The target was a DUF424 domain-containing protein from Archaea, and the binder was a nanobody. The site posed a mixed chemical problem. Its centre is an exposed, largely greasy strand bearing Tyr95, Leu97 and Leu99, with Val67 and Leu33 on neighbouring strands. Around that centre lie polar and positively charged groups, including Lys30, Arg31 and Asn65, and the aromatic ring of Tyr10 stands to one side. A binder therefore had to cover hydrophobic surface while still satisfying polar groups. All structures here are models, and every effect on binding is a computed forecast, not a laboratory measurement.

Target sequence: MVLIKIHKAYREIVAVCDPELIGKKFEEGKRQLEVNEQFFKGKEMDEEEAIELLKEKFVDDACFNFVGENAVKVGIKAGLIDEKEGIMKIQGIPYALYLI

Starting nanobody: QVQLVESGGGVVQPGRSLRLSCAASGSVSRIDTMGWYRQAPGKQRELVASILLIIGLKNYADSVKGRFTISRDNSKNTMYLQMNSLKPEDTAVYYCYAQRPRGTLPGLQVEPEYWGQGTQVTVSS

Co-folded model of the target and the binder:
Amino acid sequence: MVLIKIHKAYREIVAVCDPELIGKKFEEGKRQLEVNEQFFKGKEMDEEEAIELLKEKFVDDACFNFVGENAVKVGIKAGLIDEKEGIMKIQGIPYALYLI
Amino acid sequence: QVQLVESGGGVVQPGRSLRLSCAASGSVSRIDTMGWYRQAPGKQRELVASILLIIGLKNYADSVKGRFTISRDNSKNTMYLQMNSLKPEDTAVYYCYAQRPRGTLPGLQVEPEYWGQGTQVTVSS
């Protein structure tokens, strides 16, 4: 299960995160990432539903972010994350971006 | 073209707070990073804080970590710097900056592309 929230501020952004990460803050060196509800708490979806939505939004030229192990897994399966070089970490939590 | 307009600077006593704003306008759809630099008299411009907009990943200079908070309003093209527990050494001109994506990954090493005009912050008794 992942949470997916779609933002349409200046460009469509699809935020994908693991539900258990909501409200947590991660810090490592100078970096800080907060998984706040306003940006990340979207609709809960299973893996297959999420993959289908991501592929649809990819056709719509959206940007994507992925926070957490399940979110990254979904992004890899949707073809949006390079498994070898596209995954970064903060306090052991994986995250990835698709920005084109 | 992207235009950045800062506001919120001023003169305050040590220990007080200020909130800086940076309003972005123009071709803002491709901006991936916004943030703040500052320049004290006789010193080089230094990064204070930045935010990678697509995910909300923040960076802070060690000298301001825990005292300053960068944030943005998702419904507006406006970024903020909340500056708490201000010290005389925070006195500087503060510049908002923005940059577009460099390749496929965010790069905080990339030179800022757009600058505001600057806003003066003076912390003195």
């Amino acid at each position: 299960m992942v949470l997916i929230k779609i933002h349409k501020a200046y460009r469509e952004i699809v935020a994908v995160c693991d539900p258990e990460l909501i409200g947590k803050k991660f810090e490592e060196g100078k970096r800080q990432l907060e998984v706040n509800e306003q940006f990340f708490k979207g609709k809960e979806m299973d893996e297959e539903e999420a993959i289908e939505l991501l592929k649809e939004k990819f056709v719509d030229d959206a940007c994507f972010n992925f926070v957490g192990e399940n979110a990254v897994k979904v992004g890899i399966k949707a073809g949006l994350i390079d498994e070898k070089e596209g995954i970064m970490k903060i306090q052991g939590i994986p995250y990835a971006l698709y920005l084109i | 073209q992207v235009q950045l307009v800062e506001s919120g600077g001023g003169v305050v006593q040590p220990g007080r707070s200020l909130r800086l704003s940076c309003a972005a306008s123009g071709s803002v759809s491709r901006i991936d990073t916004m943030g703040w630099y500052r320049q004290a008299p006789g010193k080089q411009r230094e990064l204070v804080a930045s935010i990678l907009l697509i995910i909300g990943l923040k960076n802070y200079a060690d000298s301001v970590k825990g005292r300053f908070t960068i944030s943005r309003d998702n419904s507006k093209n406006t970024m903020y710097l909340q500056m708490n527990s201000l010290k005389p050494e925070d006195t500087a001109v503060y510049y908002c900056y923005a940059q577009r994506p460099r390749g496929t990954l965010p790069g905080l090493q990339v030179e800022p592309e757009y600058w505001g005009q600057g806003t003066q912050v003076t912390v003195s008794s």

Residues are numbered sequentially along each chain, not by an antibody scheme. In the starting model, the binder's second CDR did much of the work. Its Ile54 and Ile55 lay on the greasy strands, and Leu57 covered target Arg31 and Leu33. Binder Val28 and Ser29 touched target Tyr10, while binder Asp62 formed a salt bridge with target Lys30.

The first candidate carried p.Thr104Phe, in the third CDR. The mutation was predicted to be strongly deleterious against the starting design. Thr104 had made only slight contact with target Leu99, and with Phe104 the modelled complex no longer settled into a trustworthy arrangement. The much larger aromatic side chain may have been too bulky here. Thr104 was kept.

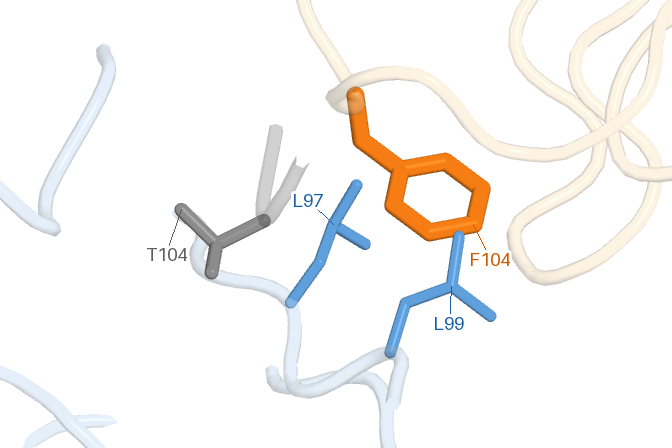
Close-up of p.Thr104Phe near target Leu97 and Leu99, laid onto the earlier pose, with the old side chain in gray, the new one in orange and the target's residues in blue. Each close-up shows one of several predicted models, with close polar atoms joined by dashes; the description keeps to bonds found in a majority of the models.

The next candidate tested p.Leu57Val in the second CDR, and it was expected to hurt badly. Leu57 had rested against target Arg31 and Leu33, but the valine version gave no reliable binding arrangement. Valine is also hydrophobic, so greasiness alone was not enough; its shorter side chain may have covered too little. Leu57 stayed.

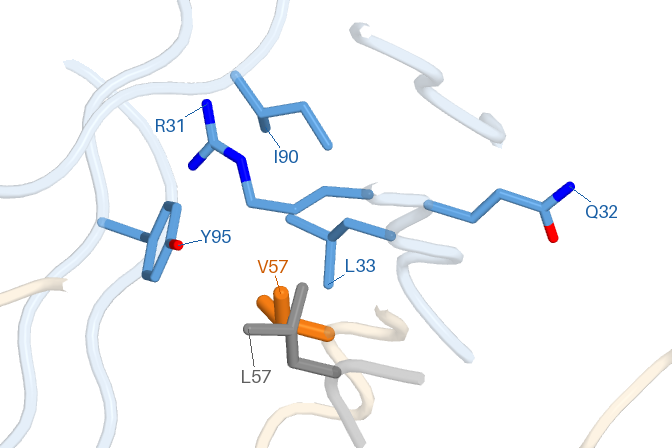
Close-up of p.Leu57Val with target Arg31, Gln32, Leu33, Ile90 and Tyr95.

One position along came p.Lys58Asn, predicted to be highly harmful. Lys58 had paired with target Gln32 through a hydrogen bond between the two backbones. With Asn58, the model lost confidence in how the partners met. Any residue but proline can in principle make such a backbone bond, so the known contact does not explain the result. The running best was unchanged.

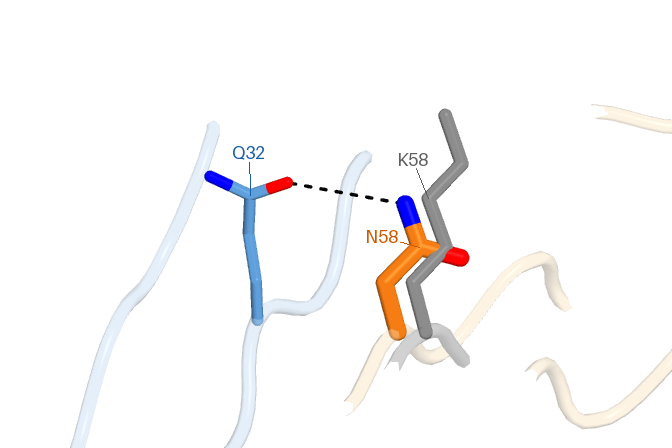
Close-up of p.Lys58Asn beside target Gln32.

A candidate with p.Leu52Lys followed, and a severe loss was predicted. Leu52, also in the second CDR, had lightly touched target Leu97; Lys52 left no dependable pose. The likely reason is polarity: a charged side chain was being offered to a greasy neighbour. Leu52 was retained.

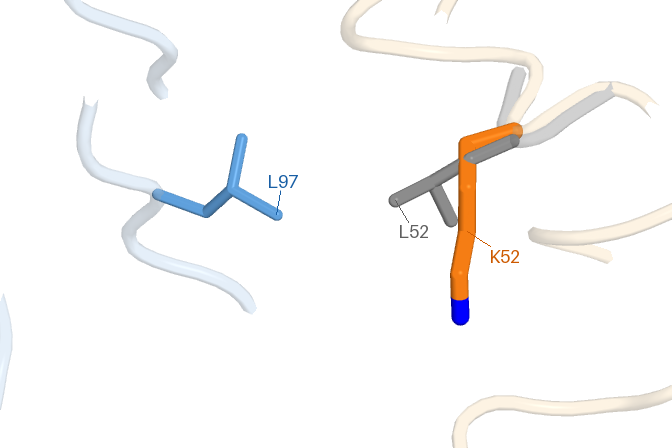
Close-up of p.Leu52Lys near target Leu97, laid onto the earlier pose.

Two first-CDR mutations were then made together, p.Ser29Lys and p.Ile31Val. The pair was predicted to be strongly deleterious. Ser29 had packed against target Tyr10, whereas Ile31 had no steady partner on the target. Neither new residue could be placed confidently at the interface. The long, charged lysine may have fitted poorly where a small serine had been, but the pairing prevents firm blame. Both were dropped.

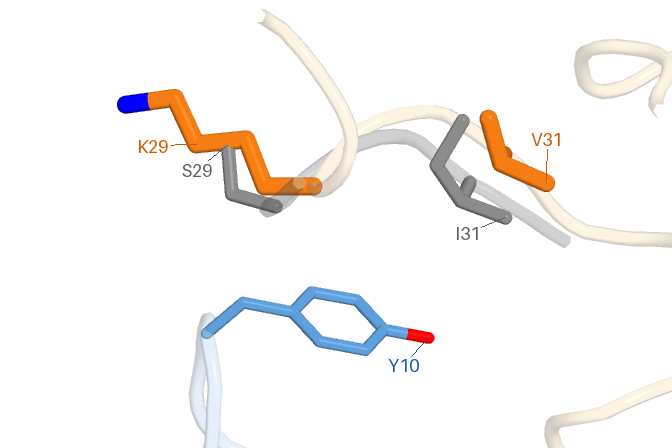
Close-up of p.Ser29Lys and p.Ile31Val with target Tyr10.

At the neighbouring position, p.Val28Ile was predicted to be beneficial, a plain improvement. Val28 had packed on target Tyr10, and Ile28 did the same. Isoleucine is slightly larger and equally greasy, so it may have covered the ring a little better. Ile28 was carried forward into the running best.

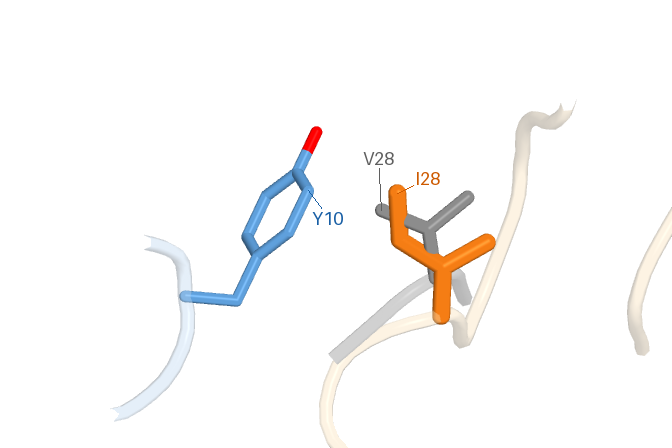
Close-up of p.Val28Ile against target Tyr10.

The next candidate combined p.Ile28Ala with p.Pro101Ser, and the two together were expected to hurt severely. In the running best, Ile28 lay on target Tyr10 and Pro101, in the third CDR, lay on target Leu99. After the changes, neither contact could be modelled with confidence. Both mutations reduced hydrophobic surface, which may have contributed, but this candidate could not separate them. Ile28 and Pro101 remained.

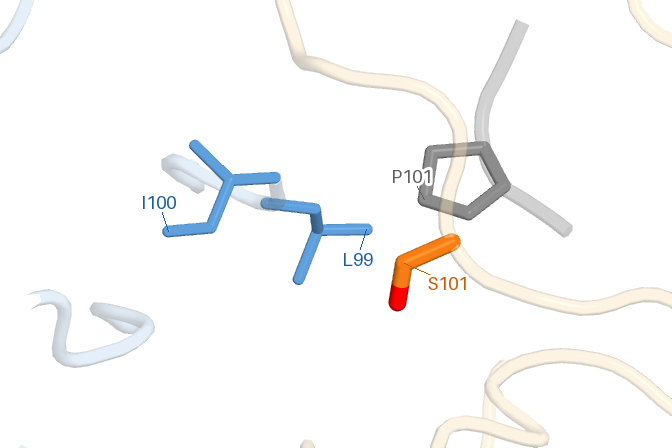
Close-up of p.Pro101Ser with target Leu99 and Ile100.

Another first-CDR pair, p.Ser29Ala with p.Asp32Asn, was predicted to be strongly harmful. Ser29 had touched target Tyr10 and Asp32 had packed on target Leu99; the altered binder had no convincing placement. Ala29 lost a hydroxyl and Asn32 lost a negative charge, yet the contacts do not show which change mattered. The running best stood.

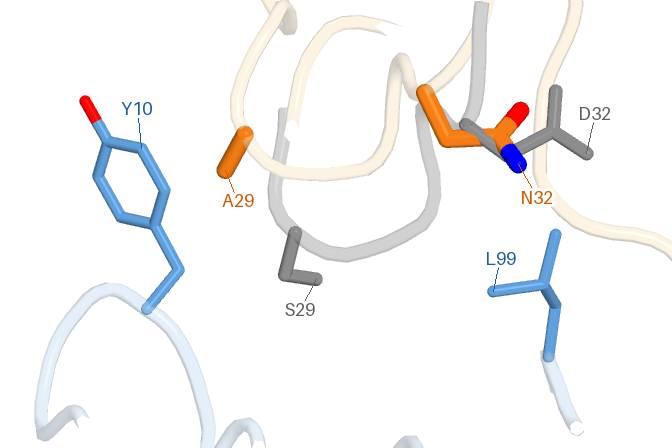
Close-up of p.Ser29Ala and p.Asp32Asn with target Tyr10 and Leu99.

The candidate carrying p.Gly56Leu and p.Pro101Ser was predicted to be helpful, again a plain gain. Gly56 had only grazed target Gln32 and Leu33, whereas Leu56 packed on target Phe39. Ser101 kept just a light touch on target Leu99 and Ile100, and binder Leu52 lost its packing on target Leu97. The new greasy contact at Phe39 may have outweighed these losses. The result also showed that Ser101 could be tolerated in this setting, which casts more suspicion on Ala28 in the earlier pair without proving it. Leu56 and Ser101 both joined the running best.

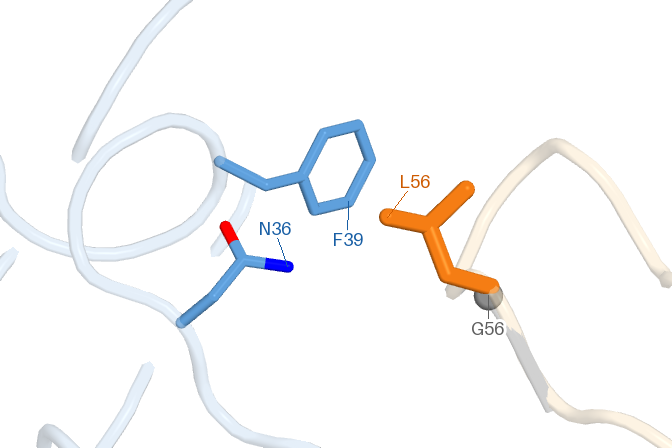
Close-up of p.Gly56Leu with target Asn36 and Phe39.

Next, p.Ile55Glu and p.Pro106Glu were introduced together, with a severe loss predicted. Ile55 had packed on target Asn65, Val67, Tyr95 and Leu97, and Pro106 had also met Leu97. The double mutant gave no credible interface. Placing negative charges against this mostly hydrophobic surface was probably unfavourable, though the share due to each glutamate is unknown. Neither was kept.

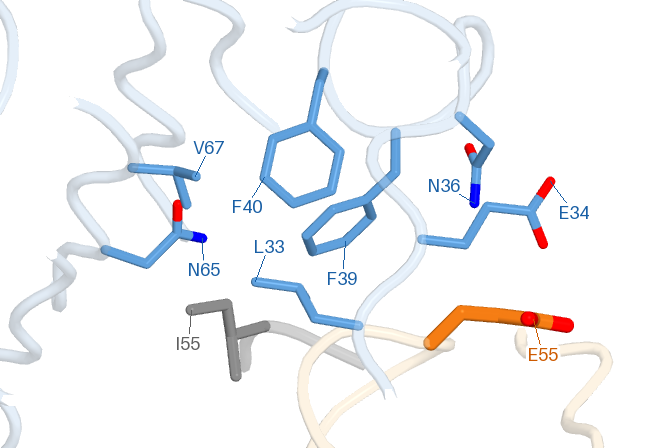
Close-up of p.Ile55Glu, laid onto the earlier pose, with target Leu33, Glu34, Asn36, Phe39, Phe40, Asn65 and Val67.

A milder change at the same position, p.Ile55Met, was paired with p.Leu105Pro and predicted to be neutral. Met55 kept contact with target Asn65, Tyr95 and Leu97, exchanging Val67 for Leu33. Residue 105 had no steady target contact before or after, while binder Leu52 regained its packing on Leu97. Methionine is also greasy, which may be why the surface stayed covered. With no clear gain, the running best kept Ile55 and Leu105.

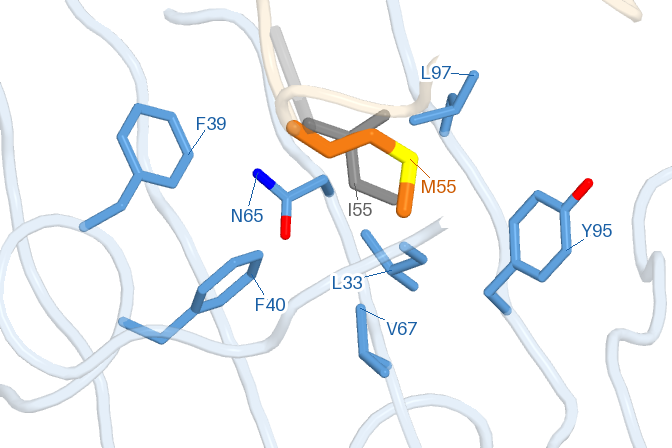
Close-up of p.Ile55Met with target Leu33, Phe39, Phe40, Asn65, Val67, Tyr95 and Leu97.

Position 57 was revisited with p.Leu57Tyr, which was expected to be highly deleterious. Leu57 had packed on target Arg31 and Leu33; with Tyr57, no pose could be trusted. Tyrosine is larger and carries a polar hydroxyl, whereas the earlier valine was smaller. Together the two results suggest that this spot is sensitive to side-chain size. Leu57 was kept.

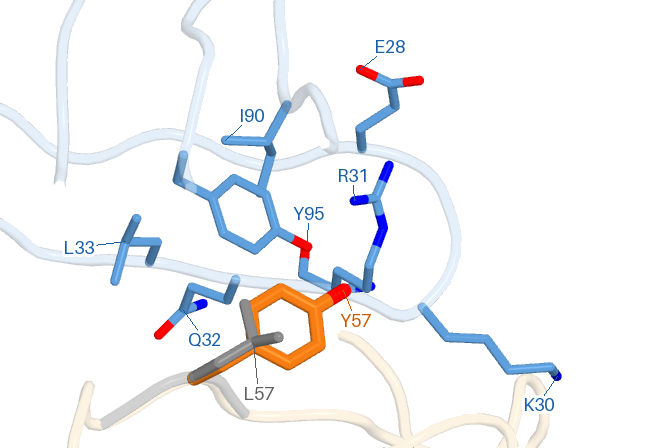
Close-up of p.Leu57Tyr, laid onto the earlier pose, with target Glu28, Lys30, Arg31, Gln32, Leu33, Ile90 and Tyr95.

The candidate with p.Pro112Ala, late in the third CDR, was predicted to be strongly beneficial. Neither Pro112 nor Ala112 steadily touched the target, so the difference appeared elsewhere. Binder Leu52 packed on target Leu97, Ile54 reached Ile13, and Gly103 formed a backbone-to-backbone hydrogen bond with Leu99. In exchange, Ile54 gave up Phe64 and Leu97, and Ile55 gave up Leu97. Proline restricts the backbone, so its removal may have let the loop settle differently. Ala112 entered the running best.

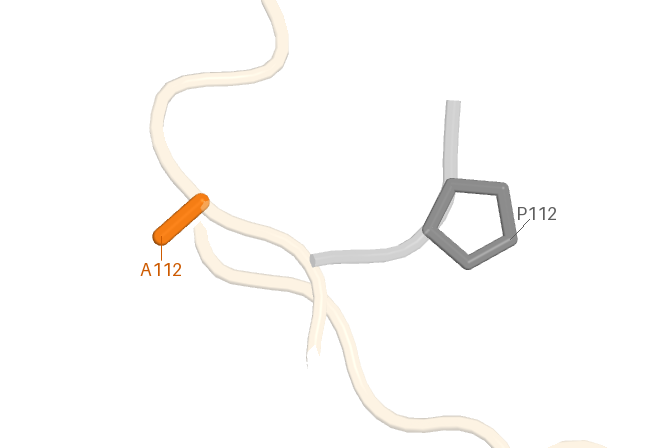
Close-up of p.Pro112Ala, with the old binder laid onto the new pose; no target residue is close enough to be drawn.

Lys58 was tested again with p.Lys58Asp, and the mutation was predicted to be very harmful. Asp58 preserved the backbone hydrogen bond with target Gln32. Nearby, Ile54 gained Leu99 but lost Cys63, and Leu57 gained Leu33. These contacts do not account for so large a drop. Lys58 remained.

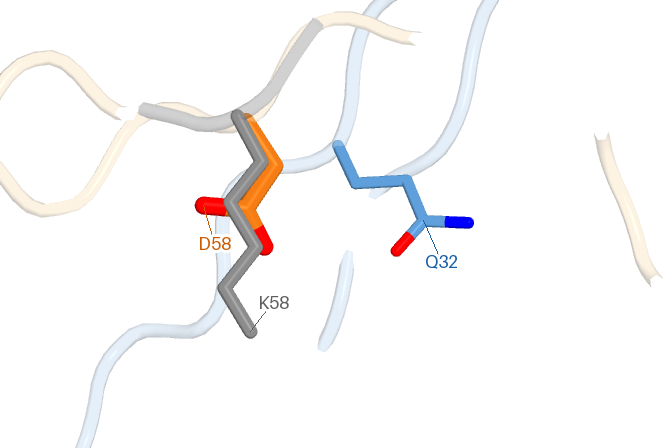
Close-up of p.Lys58Asp beside target Gln32.

A further candidate joined p.Lys58Tyr to p.Leu108Gly and was expected to hurt badly. Tyr58 again kept the backbone bond to target Gln32, but Gly108 lost the packing that Leu108 had made on target Leu99. Binder Leu105 also left Tyr95, and Ile54 left Cys63. New contacts from Ile54 to Leu97 and Leu99, and from Ile55 to Leu97, did not rescue the prediction. Glycine's missing side chain may have contributed, but the pair leaves the cause open. Both were rejected.

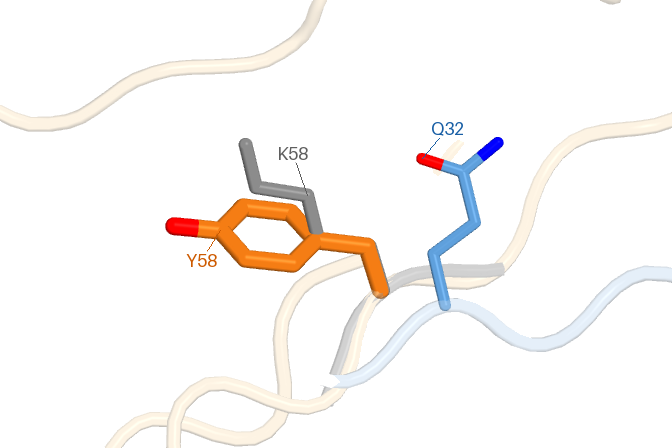
Close-up of p.Lys58Tyr beside target Gln32.

The candidate with p.Ser29Gly and p.Ile55Ala was predicted to be deleterious, a plain loss rather than a severe one. Gly29 only skimmed target Tyr10, and Ala55 held Asn65 but gave up Val67 and Tyr95. Ile54 gained Leu97 and Leu99 while losing Cys63; Leu56 gained Asn36, and Tyr60 lost Gln32. Two smaller side chains probably covered less surface, though their effects cannot be divided. The running best kept Ser29 and Ile55.

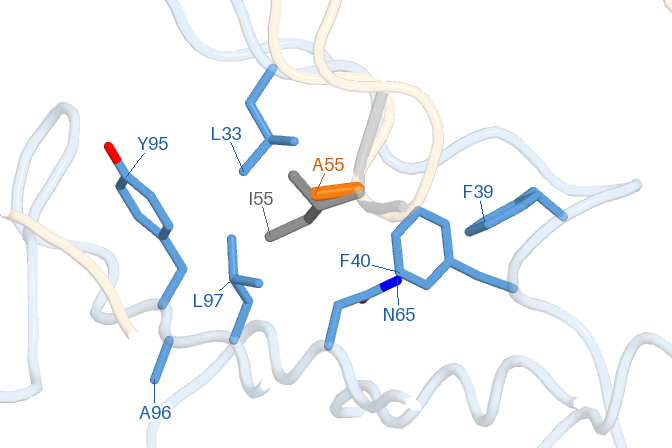
Close-up of p.Ile55Ala with target Leu33, Phe39, Phe40, Asn65, Tyr95, Ala96 and Leu97.

The overall best was therefore the design carrying p.Val28Ile, p.Gly56Leu, p.Pro101Ser and p.Pro112Ala, predicted to be far better than the starting nanobody.

Final nanobody: QVQLVESGGGVVQPGRSLRLSCAASGSISRIDTMGWYRQAPGKQRELVASILLIILLKNYADSVKGRFTISRDNSKNTMYLQMNSLKPEDTAVYYCYAQRSRGTLPGLQVEAEYWGQGTQVTVSS

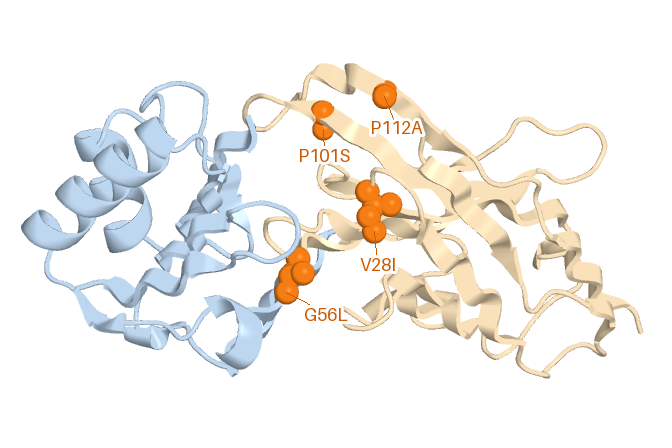
The whole final complex, with the target in pale blue, the binder in pale orange and the side chains that differ from the start as orange spheres.

The predictions favor a binder whose second CDR lays greasy side chains over this site. Leucine suits position 52, where lysine failed. Position 55 favors a sizeable aliphatic residue: isoleucine served well and methionine was tolerated, while glutamate and alanine appeared only in losing pairs. Leucine at 56 can meet target Phe39, although its benefit was seen only together with Ser101. Position 57 favors leucine itself, since both valine and tyrosine failed.

At the edge, isoleucine at 28 suits target Tyr10, and serine is the safest choice at 29, where every replacement came in a losing pair. Lysine at 58 is worth keeping, though its contacts do not reveal why. In the third CDR, the predictions favor threonine over phenylalanine at 104 and alanine over proline at 112; leucine at 108 packs on target Leu99, but its importance was not isolated. Asp62 offers a fitting negative charge to target Lys30, an interaction left untested. Above all, avoid putting charge onto the greasy strands, and do not assume that a preserved backbone hydrogen bond means a preserved interface.